# Designing a minibinder for a bacterial acyl-CoA thioesterase

Target, a bacterial acyl-CoA thioesterase: MVQVVLPNDANPLGFILGGTVMHLIDIAGAIACHRHTRSLLVTAALDGLQFLHSIKVGDLIILQARVTAAWKTSLEVEVEVFSEETLTGTRRMTSRAYLTFVAINRDGGRVPIPALTLSTDAERQKAVEADERRQARLKAKQRLAP

Starting minibinder: SPRPAEEVELRFRFRDPLRVLIRIPYPAPDPEEVIEDVRRFFRRNRRRLREQLRRLFRPRRDRDDDGLVITLRLRRDGEEEEIELE

Predicted starting complex, target first:
């Protein structure tokens, strides 16, 4: 399902590289997270990324990024990626990903971040789902110990 | 006083092959406050963002750059307003 090479960064068939999309996802997520904290952020995890459809050179790549949860020193952002064909306006979702960022000081120590205000049931449900992803990730990390 | 903006969209434009639009929900009580926060963020981070985005594209300019235009789109009461960020 996923393909790409260079379009500079597209494959010879004219499809955008998955690595290019992943870099855009990281940028979009970082921007959304900086809305909530001015601390230095580092990407700590990426969950759930699947490329559902290819993106052609010339398509508009639309990324929607939203912070879904915040913990003491980390936060999760959801990034949805769409492609839109220029002549038709046809839009389809091509991927959805969840990034975890950690706030750090200049020495690499973790620092606290502001709480996230959740105002709707949909936001609260997304926070529940984010917590489930975090718990699953922590559990899987424990299983990787030799 | 102005009504809250429903949505904030950030748009990155580069030459030619990639067209990218980043949309970030921004629930805020005052659109002018949203605009100033976004301007402050991009003012502080413009150099770093330019460097990150340049690695995705091979710019053809030999000196200055960069063809990166960052704009903010506000949607308020169903109407859209676009602001170019410096």
């Amino acid at each position: 399902m996923v393909q790409v090479v260079l379009p500079n960064d597209a494959n010879p068939l004219g499809f955008i590289l998955g690595g290019t999309v992943m870099h855009l996802i990281d940028i979009a997520g970082a921007i959304a997270c900086h809305r909530h904290t001015r601390s230095l952020l580092v990407t700590a995890a990426l969950d759930g990324l699947q490329f559902l459809h290819s993106i052609k050179v010339g398509d508009l790549i639309i990324l929607q990024a939203r912070v879904t949860a915040a913990w003491k020193t980390s936060l999760e952002v959801e990034v949805e990626v769409f492609s839109e064909e220029t002549l038709t306006g046809t839009r389809r979702m091509t991927s959805r990903a969840y990034l975890t960022f950690v706030a750090i000081n200049r020495d690499g120590g973790r620092v606290p971040i502001p709480a996230l205000t959740l105002s709707t049931d949909a936001e609260r449900q997304k926070a529940v789902e984010a917590d489930e992803r975090r718990q699953a990730r922590l559990k899987a990390k424990q299983r990787l110990a030799p | 006083s102005p009504r809250p903006a429903e949505e904030v969209e950030l748009r990155f434009r580069f030459r030619d092959p990639l067209r990218v639009l980043i949309r970030i929900p921004y629930p805020a009580p005052d659109p002018e406050e949203v605009i100033e926060d976004v301007r402050r963020f991009f003012r502080r981070n413009r150099r770093r963002l330019r460097e990150q985005l340049r690695r995705l594209f091979r710019p053809r300019r030999d000196r200055d750059d960069d063809g990166l235009v960052i704009t903010l789109r506000l949607r308020r009461d169903g109407e859209e307003e676009e602001i170019e960020l410096e």

Every structure and binding outcome here is a computer prediction, not a measurement.

## Round 1: P25F+P27V

Problem: What happens when two prolines in the binder's second strand become hydrophobic residues?

Solution: P25F+P27V is expected to reduce affinity. P25 originally rests against target R66 and P27 grazes target R35, but the variant cannot be placed reliably. The prolines may help shape this stretch, though neither mutation is isolated.

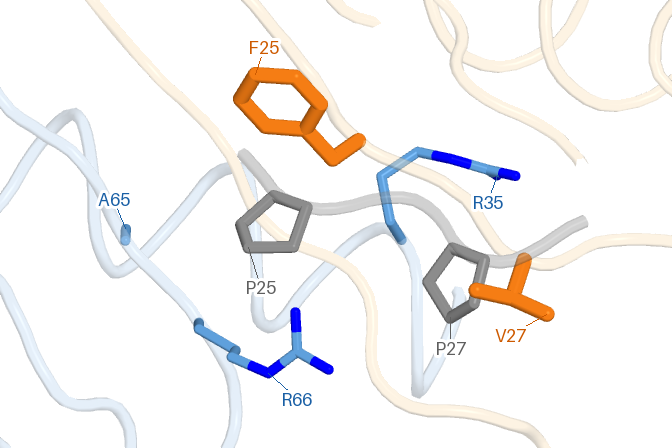
P25F+P27V with target R35, A65 and R66; in close-ups, old side chains are gray, new ones orange and target residues blue. Each close-up shows one of several predicted models, with close polar atoms joined by dashes; a bond that most other predictions lack is treated as absent in the text.

## Round 2: Y26D+F41Y

Problem: How does the binder fare with more polar residues at two aromatic positions?

Solution: Predicted affinity is lower. Y26 lies against target R35, and F41, in the binder's helix, covers target I31 and H34. The variant's placement is uncertain, so losing a ring or burying a hydroxyl is only a possible cause.

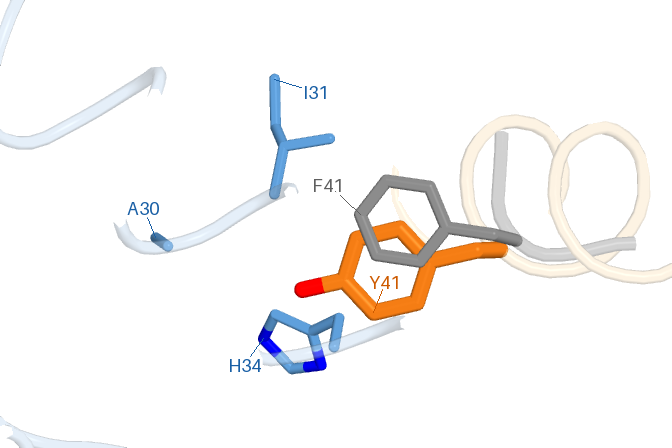
F41Y, laid onto the earlier design's pose, with target A30, I31 and H34.

## Round 3: L21I+P29E+V38T

Problem: What comes of mutating the second strand, the following loop and the helix together?

Solution: A predicted gain, giving a new incumbent. The pose shifts. I21 keeps the backbone hydrogen bonds to target I61 and L63, while its side chain moves from target I62 to L60. E29 forms a salt bridge with target R35, where proline had no lasting contact; position 38 stays off the interface. Isoleucine suits strands and glutamate complements arginine, so either may contribute.

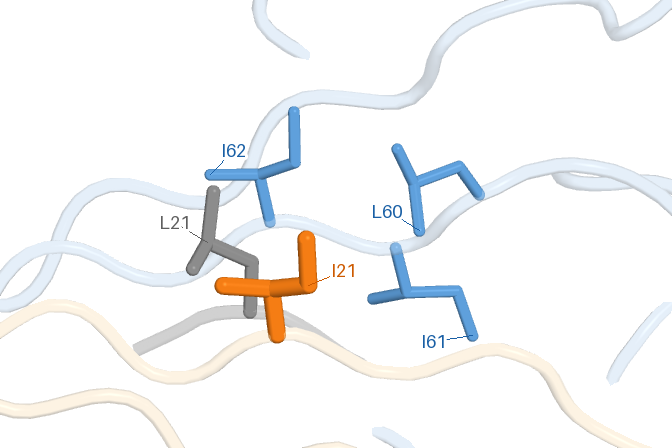
L21I with target L60, I61 and I62.

## Round 4: V20L+P25I

Problem: Does the second strand prefer leucine at 20 and isoleucine at 25?

Solution: The pair is superior by the score and is carried forward. L20 keeps valine's contact with target I61, though not with L24 in this model. P25 only skims target A65, whereas I25 hydrogen-bonds to its backbone and lies against target Q64 and R66. Replacing proline frees a backbone NH, plausibly extending the strand pairing. Phenylalanine offered that too in round 1, so side-chain shape or the accompanying mutations probably matter.

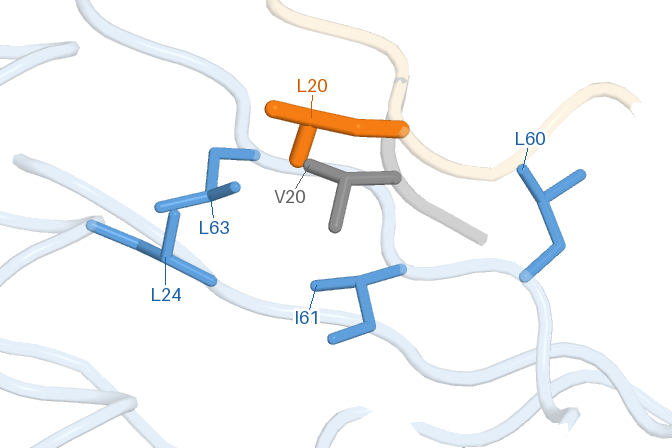
V20L with target L24, L60, I61 and L63.

## Round 5: L20W+I24V+V34W

Problem: What do two tryptophans and a smaller strand residue do?

Solution: They bring a large predicted loss. In the incumbent, L20 touches target I61, I24 meets target I31 and A32, and V34 meets target R35. No dependable complex emerges for the variant. Tryptophan may crowd these sites, or valine may leave a gap.

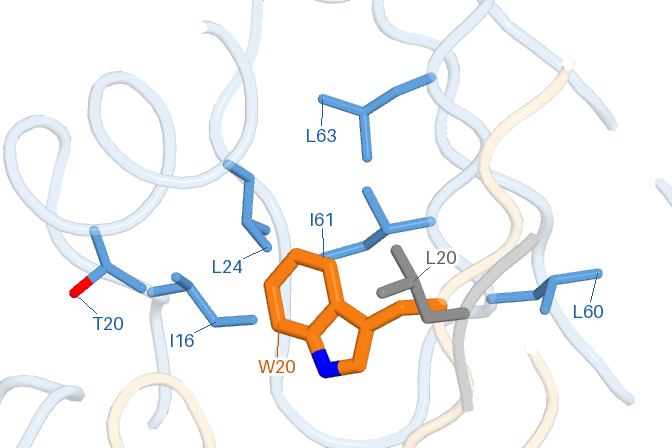
L20W with target I16, T20, L24, L60, I61 and L63.

## Round 6: L10W+F41N

Problem: Can the first strand take a larger residue while the helix takes a small polar one?

Solution: Predicted affinity is far lower. W10 touches target I31 as leucine does, but N41 loses I31 and retains only target H34. Binder D37 also leaves target R38. Asparagine probably covers the hydrophobic patch poorly, although tryptophan may share the blame.

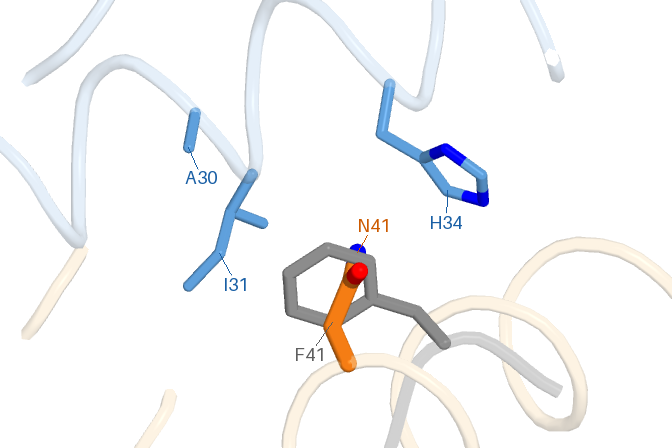
F41N with target A30, I31 and H34.

## Round 7: P17R

Problem: What does arginine do in place of proline early in the second strand?

Solution: P17R is expected to enhance affinity and joins the incumbent. Neither residue holds a contact with the target, so the effect appears indirect. Binder E29 now forms salt bridges with both target R35 and R38, while binder E33 gives up its bridge to R38.

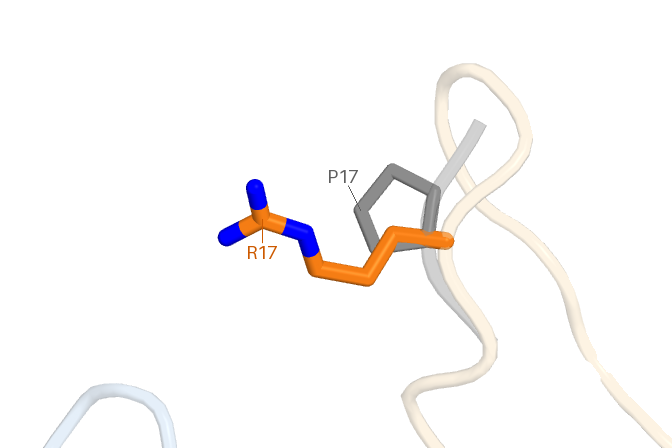
P17R, with no target residue near enough to draw.

## Round 8: R3L+Q52E

Problem: What follows from removing a positive charge near the N-terminus and adding a negative one to the helix?

Solution: The variant is far inferior by the score. R3 only brushes target S119, but L3 lies against target H36 and P114 and hydrogen-bonds to the backbone of target A115 and T117. E52 preserves glutamine's hydrogen bond and packing with target H23. The binder adopts a different pose, so the new contacts are not simply additions to the old interface.

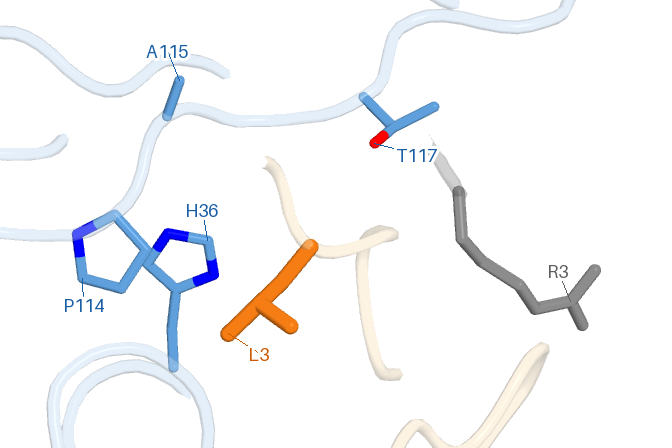
R3L, with the old binder laid onto the new pose, beside target H36, P114, A115 and T117.

## Round 9: L72V

Problem: Does shortening a side chain in the third strand matter?

Solution: It gives a predicted loss. Neither residue touches the target consistently, yet binder E29 loses its bridge to target R35 and binder D37 its hydrogen bond to target H34, while binder E33 gains a bridge to target R38. Leucine may support the binder's own fold.

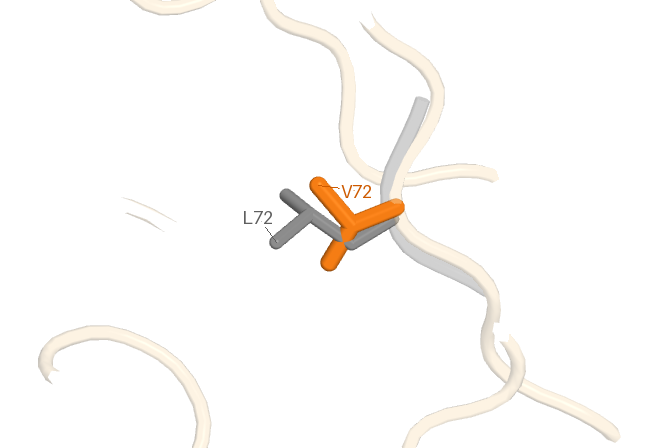
L72V, with no target residue within drawing range.

## Round 10: R3L+R19I+L56I

Problem: How does R3L fare alongside isoleucines in the second strand and helix?

Solution: This combination is expected to reduce affinity. L3 has no lasting contact here. I19 keeps the backbone bond to target I61, and I56 still meets target T20 and L24. Elsewhere, binder R17 gains a bond to the backbone of target G58, but the links from binder E29 to target R38 and binder D37 to target H34 vanish. The mutated sites themselves explain little.

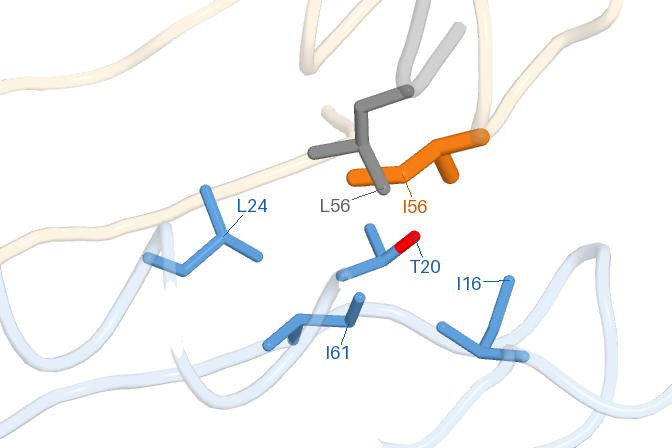
L56I with target I16, T20, L24 and I61.

## Round 11: P27R+T71R+E81D

Problem: What results from arginines in the second and third strands and a shorter acid in the fourth?

Solution: A large predicted loss results. R27 exchanges proline's faint contact with target R35 for a salt bridge to target E123; positions 71 and 81 remain off the interface. Binder Y26 loses target H36, and binder E29 its bridge to R35, which may outweigh the new ion pair.

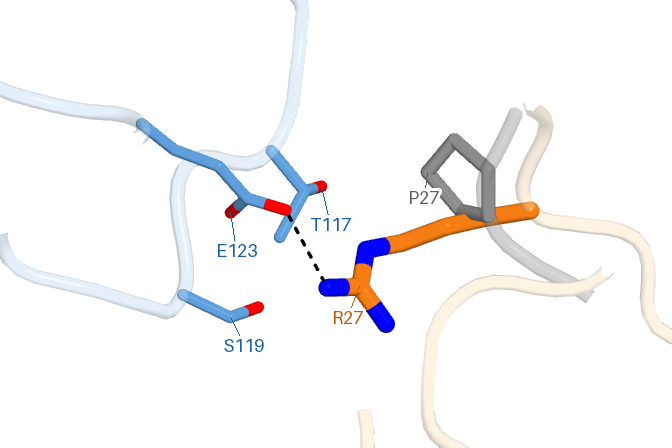
P27R with target T117, S119 and E123.

## Round 12: R3L+Q52E+L56I

Problem: What if R3L comes with two conservative helix mutations?

Solution: The trio is inferior by the score. L3 makes no stable contact, and E52 holds target H23 as glutamine does. I56 keeps target T20 but loses L24, and binder E29 loses its bridge to target R38. Since I56 reached L24 in round 10, its shape alone is an incomplete explanation.

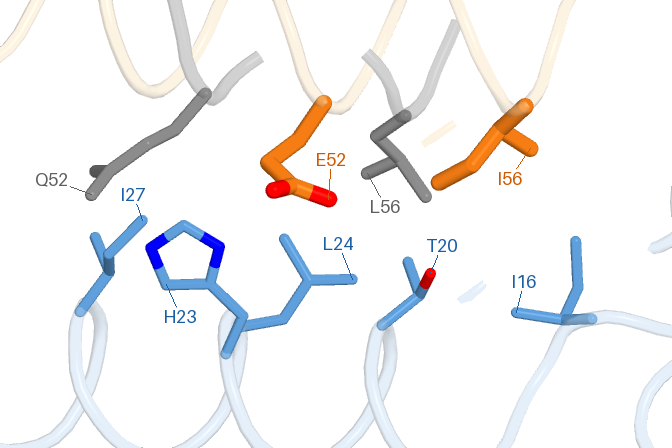
L56I+Q52E with target I16, T20, H23, L24 and I27.

## Round 13: R19I+Q52E+E86N

Problem: How do charge changes in the second strand, helix and C-terminus combine?

Solution: Predicted affinity falls sharply. I19 retains the backbone bond to target I61, and position 86 stays clear of the target. E52 still hydrogen-bonds to target H23 but no longer packs against it. Binder Y26 loses target H36, and binder E29 its bridge to target R38. No single mutation can be blamed.

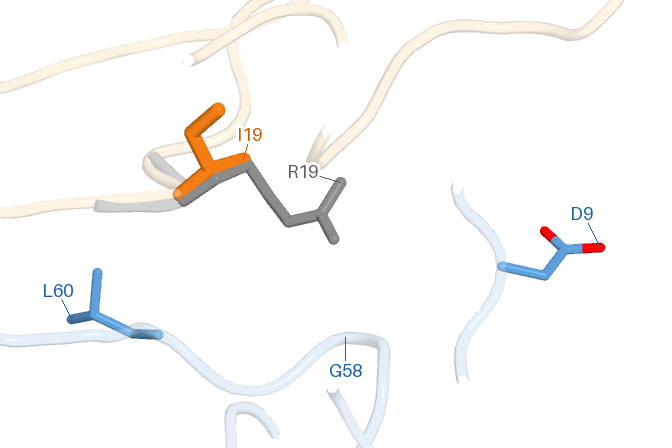
R19I with target D9, G58 and L60.

## Round 14: P27V+E33Q+F41L

Problem: What happens when valine replaces the strand proline and the helix gives up a charge and a ring?

Solution: The predicted loss is large. V27 drops proline's light touch on target R35, and Q33, like glutamate, only grazes target R38. L41 keeps target I31 and H34 but misses A30, suggesting that phenylalanine fills this surface better. Binder Y26 also loses target H36, and binder E29 its bridge to R35.

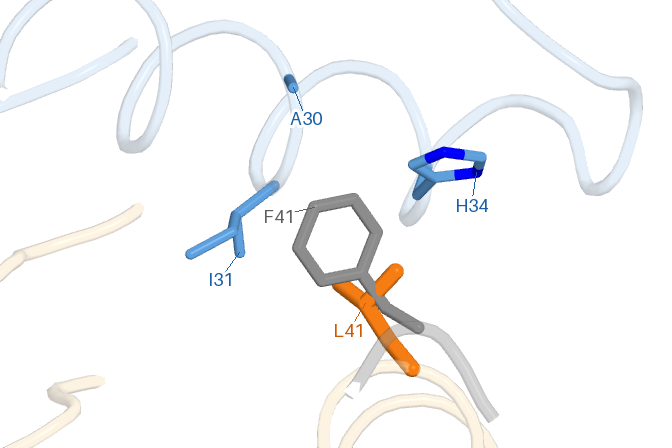
F41L with target A30, I31 and H34.

## Round 15: P27R

Problem: What does P27R do by itself?

Solution: Alone, it is expected to reduce affinity. R27 again bridges to target E123, and binder E33 and D37 gain bridges to target R38 and R35, respectively. However, binder Y26 loses both R35 and target H36. Proline probably helps position its aromatic neighbor, consistent with the losses whenever valine or arginine replaces it.

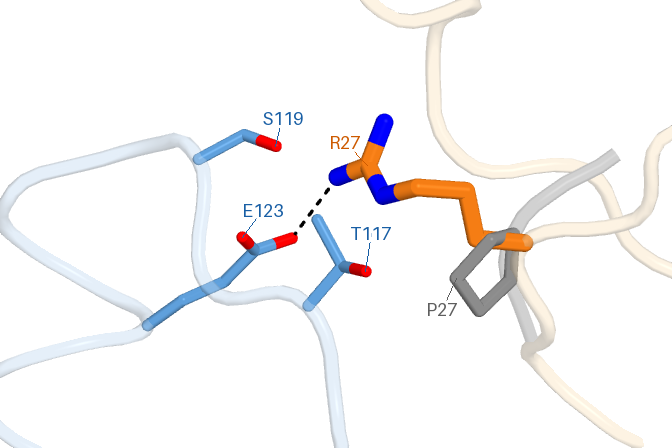
P27R alone, with target T117, S119 and E123.

## Round 16: R3L

Problem: And what does R3L do without other mutations?

Solution: Predicted affinity is much lower. As in round 8, the pose changes, and L3 trades arginine's marginal contact with target S119 for target H36, P114, A115 and T117. R3L thus suffices for the rearrangement. Rounds 10 and 12 lack these contacts and lose less, suggesting that the alternative pose adds to the cost.

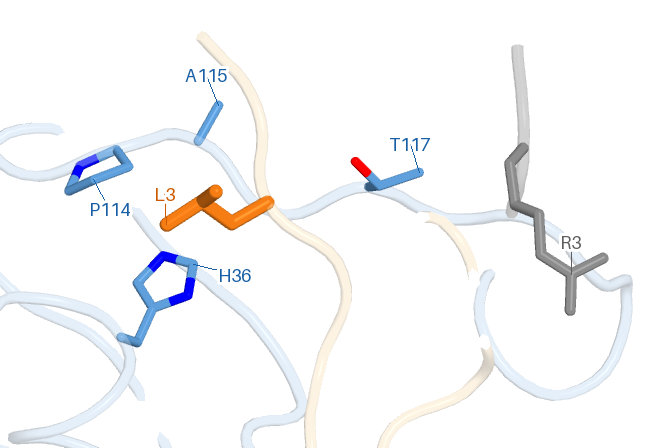
R3L alone, with the old binder laid onto the new pose, near target H36, P114, A115 and T117.

## Round 17: Y26L+E86N

Problem: Can leucine stand in for the strand tyrosine, with asparagine at the C-terminus?

Solution: The pair is far inferior by the score. L26 keeps target R35 but loses tyrosine's packing and hydrogen bond with target H36, plausibly for want of a ring and hydroxyl. Position 86 has no contact either way. Binder E33 replaces E29 in bridging to target R38, and binder D37 loses its bond to target H34.

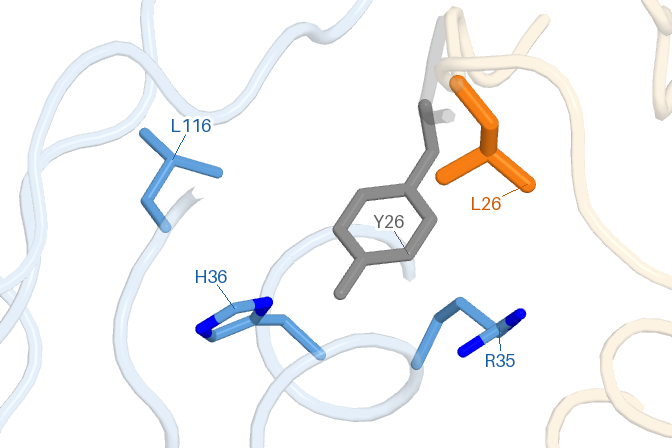
Y26L with target R35, H36 and L116.

## What this target wants from a binder

The best design comes from round 7 and carries P17R+V20L+L21I+P25I+P29E+V38T. Its interface is confidently modelled, and its predicted affinity is far higher than at the start.

Final sequence: SPRPAEEVELRFRFRDRLRLIIRIIYPAEDPEEVIEDTRRFFRRNRRRLREQLRRLFRPRRDRDDDGLVITLRLRRDGEEEEIELE

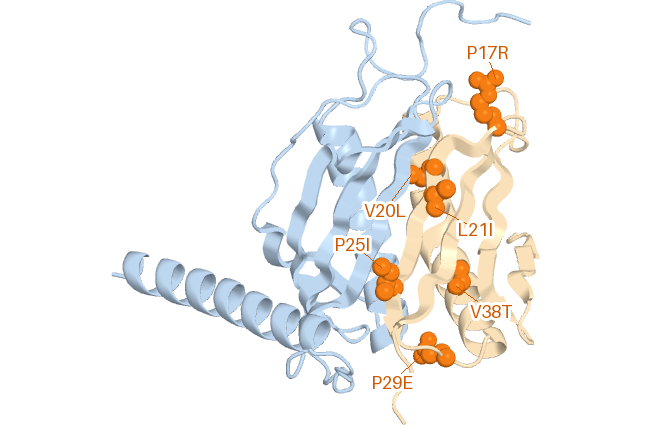
The final complex, with the target pale blue, the binder pale orange and side chains that differ from the start as orange spheres.

The predictions favor a binder strand, residues 19 to 25, paired through its backbone with target I61, L63 and A65. Medium-sized aliphatic side chains suit it: L20, I21 and I25 along the target strand, and I22 and I24 against helical target residues A28, I31 and A32.

They also favor covering the target helix, with binder F41 over A30, I31 and H34, L10 on I31, L49 on I27, Q52 at H23, and L56 over T20 and L24. At target R35, H36 and R38, the preferred arrangement is binder Y26, apparently positioned by P27, with the acids E29 and D37 meeting the arginines. Binder R17 and L72 are favored despite lacking direct contacts.

The predictions argue against R3L, P27R and L72V, each tested alone. Evidence from combined mutations also discourages replacing Y26 or F41, or putting tryptophan at 10, 20 or 34. A new contact is no guarantee of a predicted gain when it comes with a changed pose or the loss of existing contacts.